Mutations in a minibinder against an Actinomycetota response regulatory domain

The target was a response regulatory domain-containing protein from Actinomycetota.

Target sequence: MGAMSDVVKHESGDVSVRKARILLYSDDRNVREKVRFAVGPTTHGQPIEWTETATHAAVTERLDNGTFDLVILDGEAAKVGGMAVARQMKHELYACPPILLLVGRPGDAWLATWSEADAAVSHPLDPFVVRDAVDSFFAPATA

Starting binder sequence: NLSEKEKEEYVEKLLDEDWDKFKEGLKSYDSLEDFFEFIEKYAEDYLEILVKDPKDLEEIKEIFKKEFKKRIEKYLKSQ

A model of the two together, with the target as the first chain:
């Protein structure tokens, strides 16, 4: 009879496909939409559960109340830029999730390293570059 | 409510924590003016995370800008 694990899809959410949980921060709605469109509904076939935030306070609240497989921060966010948020996360969180920064120009690459972010993509956002960067944080399904 | 001395000590602590990284960042910019503008914007954002009292925040931002510029100029003069 079927194993308890992979063959019983309707008994438990754990047997189905676990969602990739991604926290996305930008005060600019258009940036958030561009990122979601670029990445689409899945990464390596894994469904994505997006959590969008427009303020630093919301980022903090979501990190306090949940776990994420990736955090995407807009370094160009107007009130509190994603670089400062990344530094706060790396300094304050015991098990900081991976961070993808959206940076403003090529000269800012050292700041992504300085903030200890795990990867960076430059504005203006190229959808293929954004998708590839996000995919790099998730393993392809093993055959 | 922080005294002026306490605000200065707070700024010096922040500068000390990141000093090696600020020196490395100097290598990435074409001009001191661009470097100062970038670091000041970043620091203002980070200070906004750290400092809750709006009056203290504005005073600490001004102290940071002044002391950071002074440290960098002194460092460059010693090279």
């Amino acid at each position: 009879m079927g194993a308890m694990s992979d063959v019983v899809k309707h008994e438990s959410g754990d047997v189905s496909v676990r969602k990739a949980r991604i926290l996305l921060y930008s005060d600019d709605r258009n940036v958030r939409e561009k990122v979601r469109f670029a990445v689409g509904p899945t990464t390596h076939g894994q469904p994505i559960e997006w959590t969008e935030t427009a303020t630093h306070a919301a980022v903090t609240e979501r990190l306090d109340n949940g776990t994420f497989d990736l955090v995407i921060l807009d370094g160009e966010a107007a009130k509190v830029g994603g670089m400062a948020v990344a530094r706060q996360m790396k300094h304050e969180l015991y098990a900081c999730p991976p961070i993808l920064l959206l940076v403003g120009r090529p000269g800012d690459a050292w700041l992504a390293t300085w903030s200890e972010a795990d990867a960076a993509v430059s504005h203006p956002l190229d959808p293929f570059v954004v998708r590839d960067a996000v995919d790099s944080f998730f393993a392809p399904a093993t055959a | 409510n922080l005294s002026e001395k306490e605000k200065e000590e707070y700024v010096e602590k922040l500068l000390d924590e990141d000093w090696d990284k600020f020196k490395e960042g100097l290598k990435s910019y074409d001009s001191l003016e661009d470097f100062f503008e970038f670091i000041e914007k970043y620091a203002e954002d980070y200070l906004e995370i750290l400092v809750k009292d709006p009056k203290d925040l504005e005073e600490i931002k001004e102290i940071f800008k002044k002391e950071f510029k002074k440290r960098i100029e002194k460092y460059l003069k010693s090279q």

All structures and binding outcomes reported here were predicted by computer, and none was measured.

The first mutant combined F38K, Y42H, A43L and D45E in the binder's second helix. F38 had rested against the target's M83, W110 and L111, and Y42 against M83, A84, R87 and W114. A43 had no lasting contact, while D45 touched target V80 and hydrogen-bonded to the G81 backbone. Once these mutations were in the sequence, predicted affinity was higher, and the mutant became the incumbent, the best design so far. K38 formed a salt bridge with target D108, though near the like-charged R105. H42 lay against target M83, L111 and W114, L43 reached W114, and E45 kept the aspartate's contacts. The new charge pair and the leucine's nonpolar contact may both have helped, but neither was isolated.

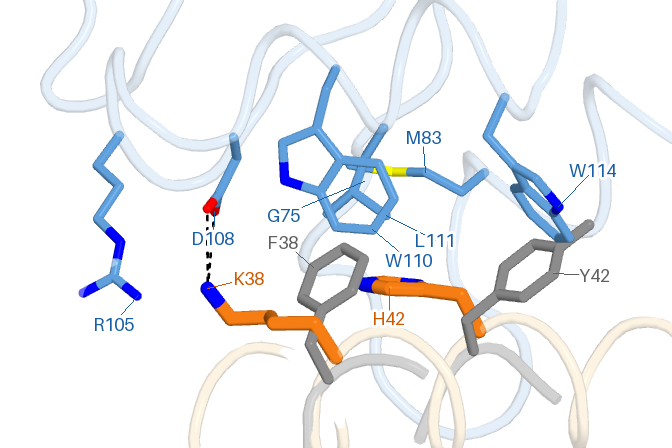
Y42H and F38K near target M83, D108, L111 and W114, with old side chains in gray, new ones in orange and target residues in blue. In every panel, a dashed line is a polar contact in that particular model; a bond that most other predictions lack is treated as absent in the text.

D30T replaced a binder loop aspartate that formed a salt bridge with target R105. The mutation was best regarded as neutral for predicted binding, and the incumbent stayed. T30 made no lasting contact, so this bridge appeared dispensable, perhaps because binder D34 also paired with R105.

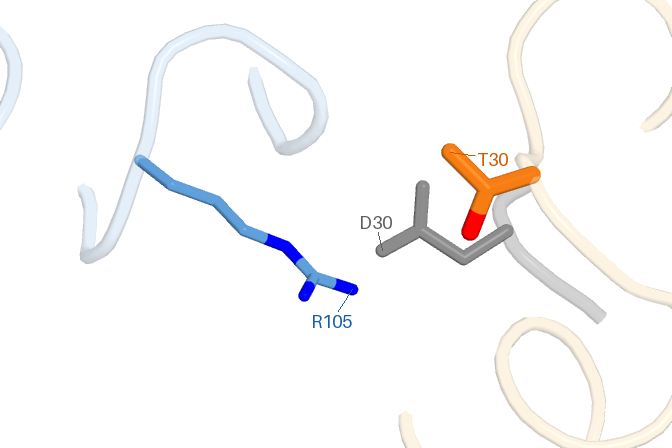
D30T beside target R105.

The next mutant carried D18N, L43A, E45K and Y46R. D18, in the first helix, had paired with target R87 and hydrogen-bonded to W114, which L43 also touched. E45 had met target V80 and G81, and Y46 lay across A84, R87 and Q88. Carrying these mutations, the binder was predicted to be far weaker than the incumbent, and it could not be placed reliably on the target. Removing two acids and adding two bases near the target's K79 and R87 plausibly caused repulsion.

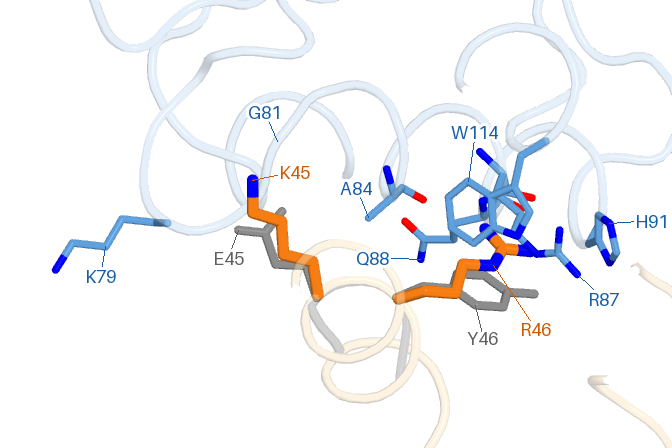
Y46R and E45K, overlaid on the earlier pose, near target K79, A84, R87 and Q88.

F22G removed a first-helix ring that contacted target W114, and D30E lengthened the loop acid paired with target R105. When both were made, computed binding fell sharply. G22 only grazed target W110 and W114, and E30 lost the bridge. Since D30T had lost that bridge harmlessly, F22G was the likelier cause, as glycine both leaves a cavity and destabilizes a helix.

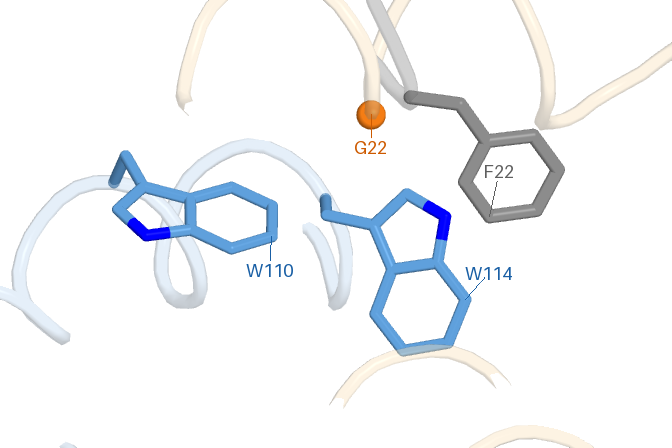
F22G beside target W110 and W114.

S28V, K38Y, H42Y and E45G were examined together. S28 had skimmed target G107 and W110, K38 paired with D108, H42 touched M83, L111 and W114, and E45 met V80 and G81. Predicted binding was greatly diminished, and no dependable pose emerged. The missing lysine charge or a glycine within the helix could have contributed.

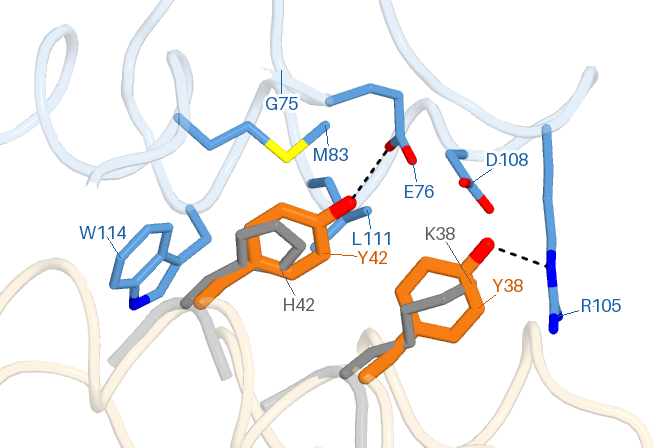
H42Y and K38Y near target M83, D108, L111 and W114.

K38L, K41D, E45L and Y46K all fell in the second helix. K38 had paired with target D108, K41 brushed G75 and A77, E45 met V80 and G81, and Y46 covered A84, R87 and Q88. Adding these mutations was expected to make binding much weaker. The binding position was again uncertain. Losing the partner for target D108 and putting a lysine near R87 were both plausible costs.

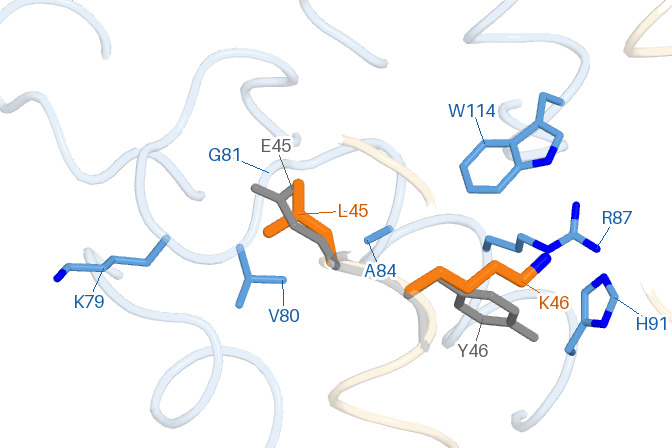
Y46K and E45L, overlaid on the earlier pose, near target V80, G81, A84 and R87.

D34E lengthened the second-helix acid that formed a salt bridge with target R105. With this mutation in place, predicted affinity was higher, and the mutant became the incumbent. E34 kept the bridge, binder Y29 gained a hydrogen bond to target D108, and binder H42 lost contact with target W114. The extra methylene may have let the charges pair more comfortably, and glutamate also suits a helix better than aspartate.

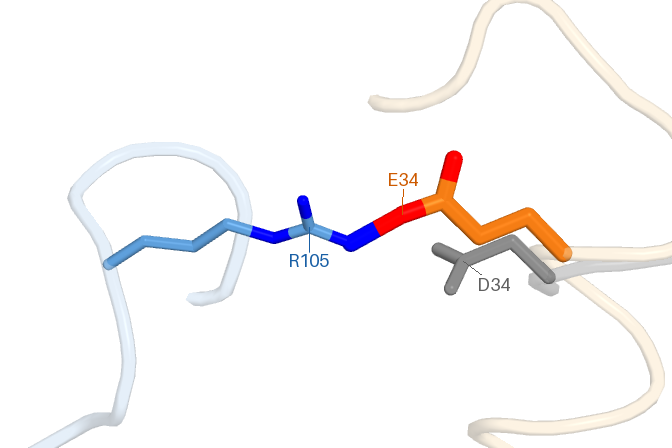
D34E beside target R105.

L14G, K21E, Y29T and E48L came next. In the first helix, L14 had grazed target R87, while K21 lay against T113 and W114 and paired with E116. The loop residue Y29 hydrogen-bonded to target D108 and W110, and E48 had no lasting contact. The set amounted to a large downgrade in predicted binding. E21 kept the nonpolar contacts but lost the salt bridge, and G14, T29 and L48 held no stable contacts. Charge reversal near target E116 and the loss of the tyrosine's bonds were likely contributors.

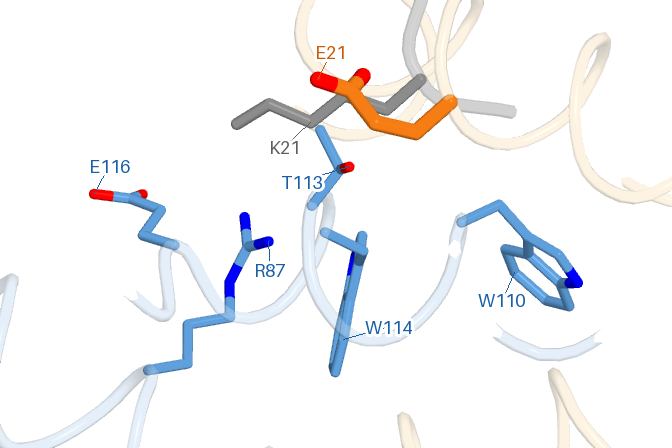
K21E near target R87, T113, W114 and E116.

G25Y was paired with H42R. G25, in the first helix, had made slight contact with target W110, and H42 rested on M83 and L111. With both mutations, the binder was probably far weaker than the incumbent, and no pose was predicted with confidence. Tyrosine may have crowded target W110, while arginine may have been too long and too charged for a nonpolar patch.

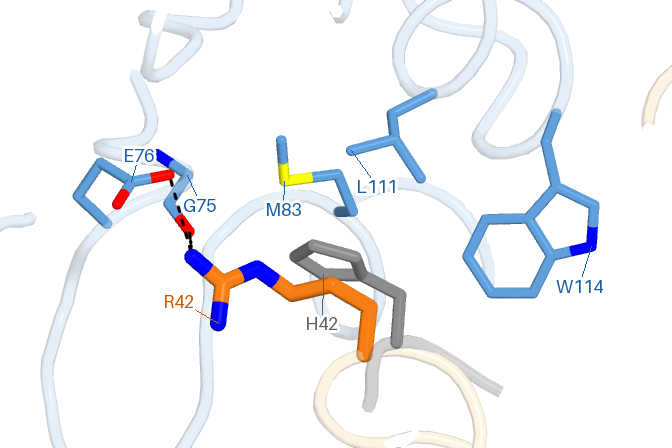
H42R near target E76, M83, L111 and W114.

Another mutant combined S28E, I39V, H42Y and L43P. S28 had skimmed target G107 and W110, I39 touched W110, H42 met M83 and L111, and L43 touched W114. Making these mutations lowered computed binding steeply. The contacts did not explain this, since they persisted and Y42 even added a hydrogen bond to target E76. Proline, which lacks a backbone amide hydrogen, may have strained the second helix.

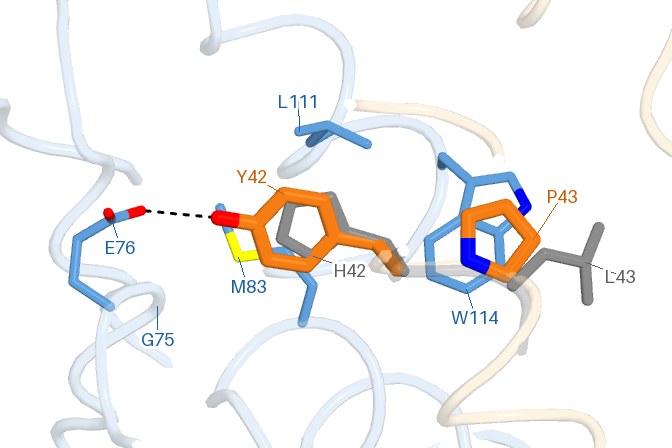
H42Y and L43P near target E76, M83, L111 and W114.

L50Y was examined alone, at a second-helix position in marginal contact with target E92. Predicted binding was diminished by it. Y50 lay against E92 and hydrogen-bonded to it, so the contacts did not account for the decline. A bond at the exposed rim competes with water and may have been worth less than the leucine's fit within the binder.

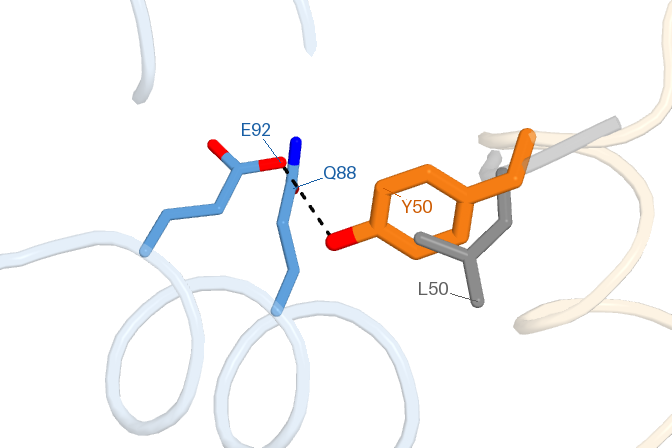
L50Y beside target Q88 and E92.

G25R and Y46F altered the glycine next to target W110 and the tyrosine spanning A84, R87, Q88 and W114. Adding the pair was expected to weaken binding greatly, and the complex could not be modelled reliably. As with G25Y, crowding was a possible cause, although the loss of the tyrosine hydroxyl could not be excluded.

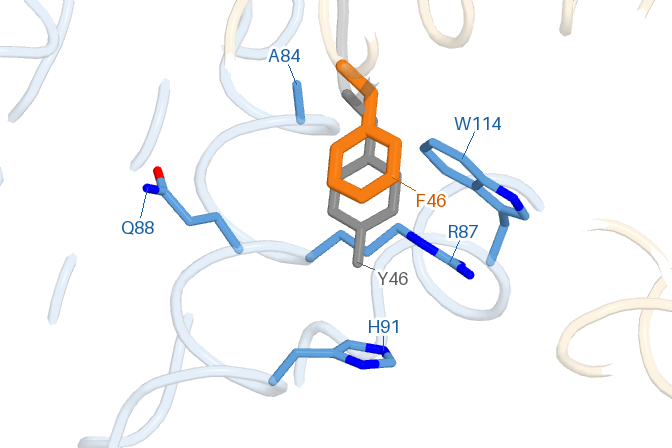
Y46F near target A84, R87, Q88 and W114.

E45L alone replaced the glutamate that touched target V80 and hydrogen-bonded to the G81 backbone. Once it was in the sequence, predicted affinity was far lower. L45 only brushed target K79, G81 and A84. A bulky, branched nonpolar side chain may have fitted poorly against this loop's exposed backbone, and the cost of that could not be separated here from the lost hydrogen bond.

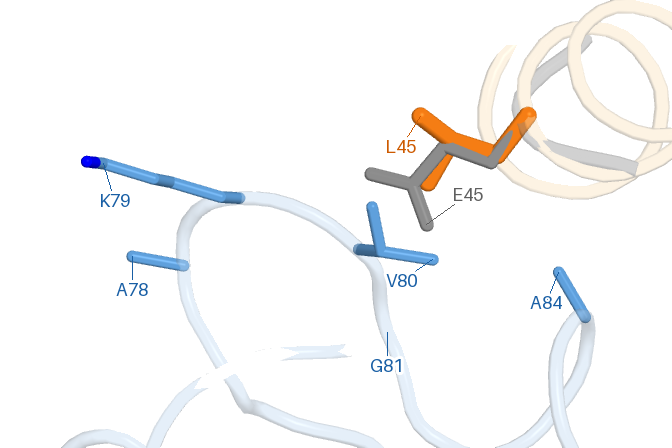
E45L near target K79, V80, G81 and A84.

D18E and G25S each slightly enlarged a first-helix residue. D18 had engaged target R87 and W114, and G25 grazed W110. Together they represented a major downgrade in predicted binding. E18 kept its salt bridge and hydrogen bond but no longer lay against target W114, and S25 pressed on W110. Binder K21 lost target T113 and W114, and binder Y29 lost its bond to W110, suggesting that the added bulk disturbed the helix's seating.

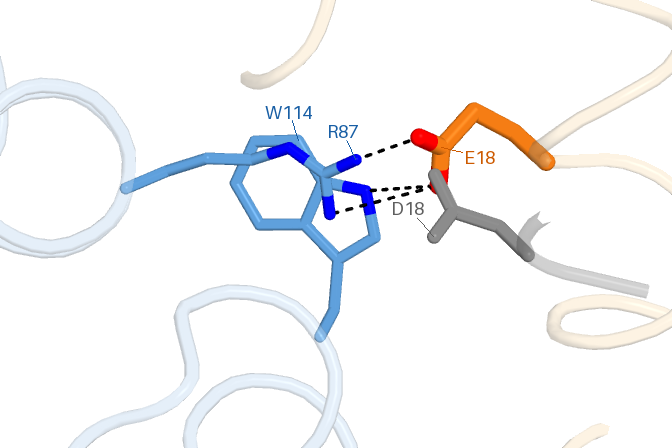
D18E beside target R87 and W114.

D18N, K38L, E45A and Y46L were then combined. D18 and K38 had formed salt bridges with target R87 and D108, respectively. E45 had met target V80 and G81, and Y46 spanned A84, R87, Q88 and W114. Carrying this set, the binder was predicted to be much weaker than the incumbent. N18 retained a hydrogen bond to target R87, L38 lay on W110 and L111, A45 made only light contacts, and L46 reached just A84 and R87. Binder K41 gained a bridge to target E76, which apparently did not offset the two lost bridges and the missing ring.

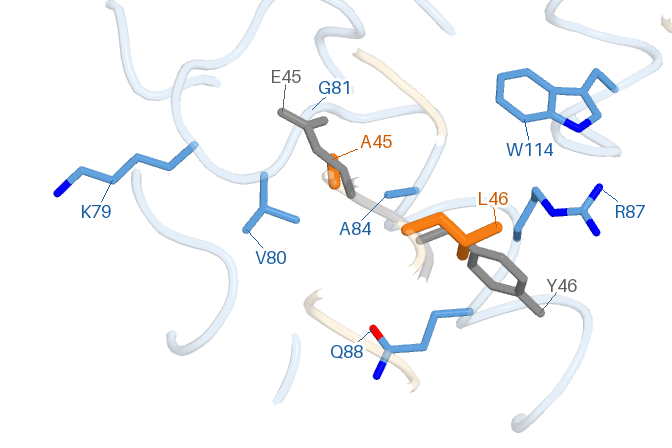
Y46L and E45A near target V80, G81, A84, R87 and Q88.

G25R and L43F enlarged the residues facing target W110 and W114, respectively. When both were introduced, computed binding went down sharply. Each new side chain contacted its tryptophan, but binder K21 lost target W114 and binder E34 came near the like-charged target D108. This again fitted a shortage of room at position 25, though F43 may have shared the blame.

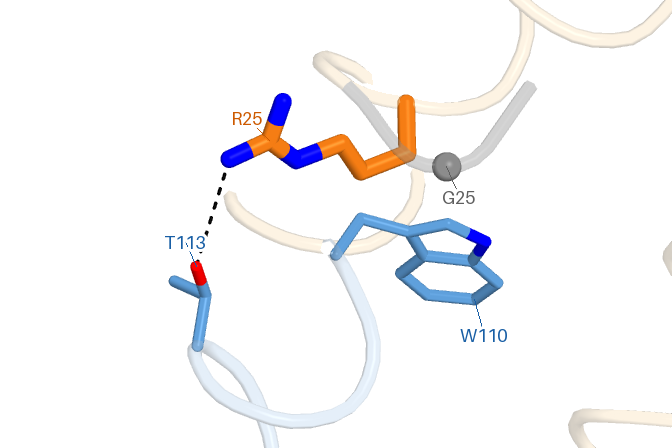
G25R beside target W110 and T113.

L14Q and S28H were examined at two first-helix positions, the former grazing target R87 and the latter G107 and W110. Predicted binding was essentially unaffected, and the incumbent was retained. Q14 remained marginal, while H28 lay against target G107 and W110 and made a backbone hydrogen bond with R105. These peripheral contacts seemed to add little.

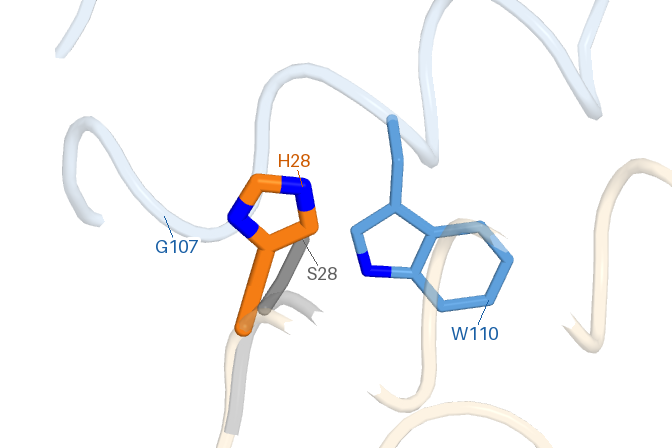
S28H beside target G107 and W110.

Y29Q, E45Y, E48V and I49F made up another mutant. Y29 had bonded to target D108 and W110, E45 met V80 and G81, E48 had no lasting partner, and I49 nestled among H56, V80, A84 and Q88. Adding these mutations was expected to make binding far weaker. The binder shifted, with F49 moving onto target R87, Q88, H91 and E92, Y45 touching A84, and Q29 bonding to the G107 backbone. Binder D18 lost both target R87 and W114. The two new rings may have been too large for the original seating.

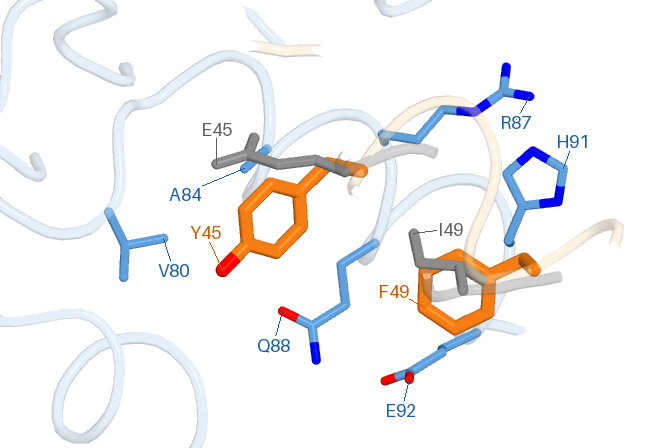
I49F and E45Y near target V80, A84, Q88 and H91, with the old binder overlaid on the new pose.

Y10F changed a first-helix residue with no lasting target contact, and E45A shortened the glutamate at target V80 and G81. With both in the sequence, predicted affinity was higher, and the mutant became the incumbent. F10 remained off the interface, and A45 lightly touched target K79, V80, G81 and A84. Binder K41 gained a salt bridge with target E76, and binder Y29 reached target G107. The G81 hydrogen bond was thus dispensable, which pointed to bulk as the problem with E45L. Removing the glutamate may have freed K41, whose bridge had also appeared in the earlier E45A mutant, but a contribution from Y10F could not be excluded.

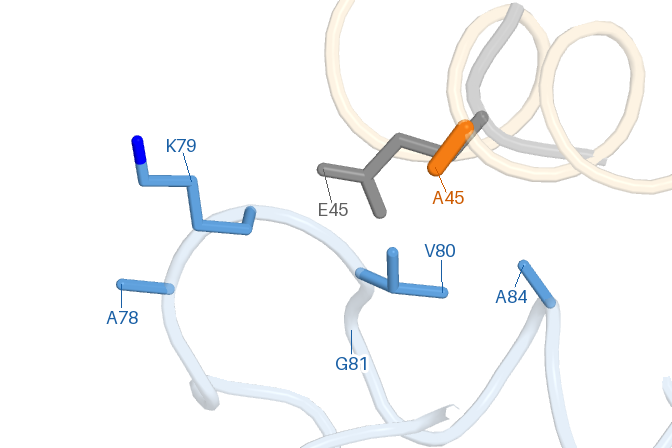
E45A near target K79, V80, G81 and A84.

This mutant was the best design overall. It carried Y10F, D34E, F38K, Y42H, A43L and D45A, had a confidently modelled interface, and was predicted to bind far better than the starting binder.

Final binder sequence: NLSEKEKEEFVEKLLDEDWDKFKEGLKSYDSLEEFFEKIEKHLEAYLEILVKDPKDLEEIKEIFKKEFKKRIEKYLKSQ

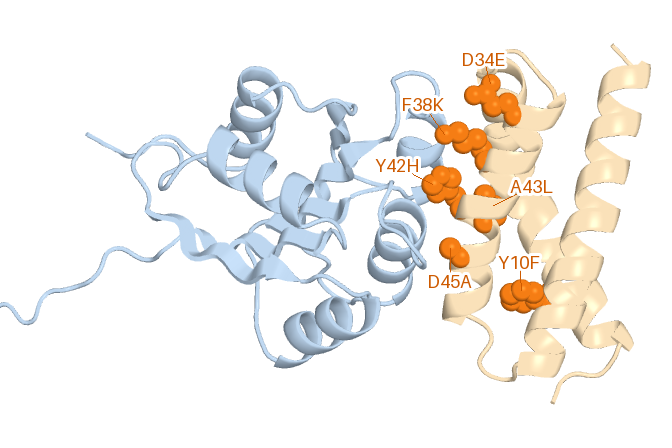
The final complex, with the target in pale blue, the binder in pale orange and side chains that differ from the start as orange spheres.

The predictions favored nonpolar cover for the target's W110 and W114, supplied by binder F22, Y29, F35, I39 and L43 and the stem of K21. Binder H42 covered target M83 and L111, Y46 spanned A84, R87 and Q88, and the compact I49 sat among H56, V80, A84 and Q88. Complementary charges surrounded this core, with binder D18 at target R87, E34 at R105, K38 at D108 and K41 at E76. Position 45 did best with alanine, tolerated an acid and did poorly with leucine.

The predictions disfavored every mutant that replaced binder G25 or Y46, although neither was changed alone. They also argued against new glycine or proline in the helices, added positive charge near target R87, and large rings at binder positions 45, 49 and 50. Extra contacts at the rim brought no predicted gain, whereas the favored designs kept a close fit around the two tryptophans and matched the charges beside them.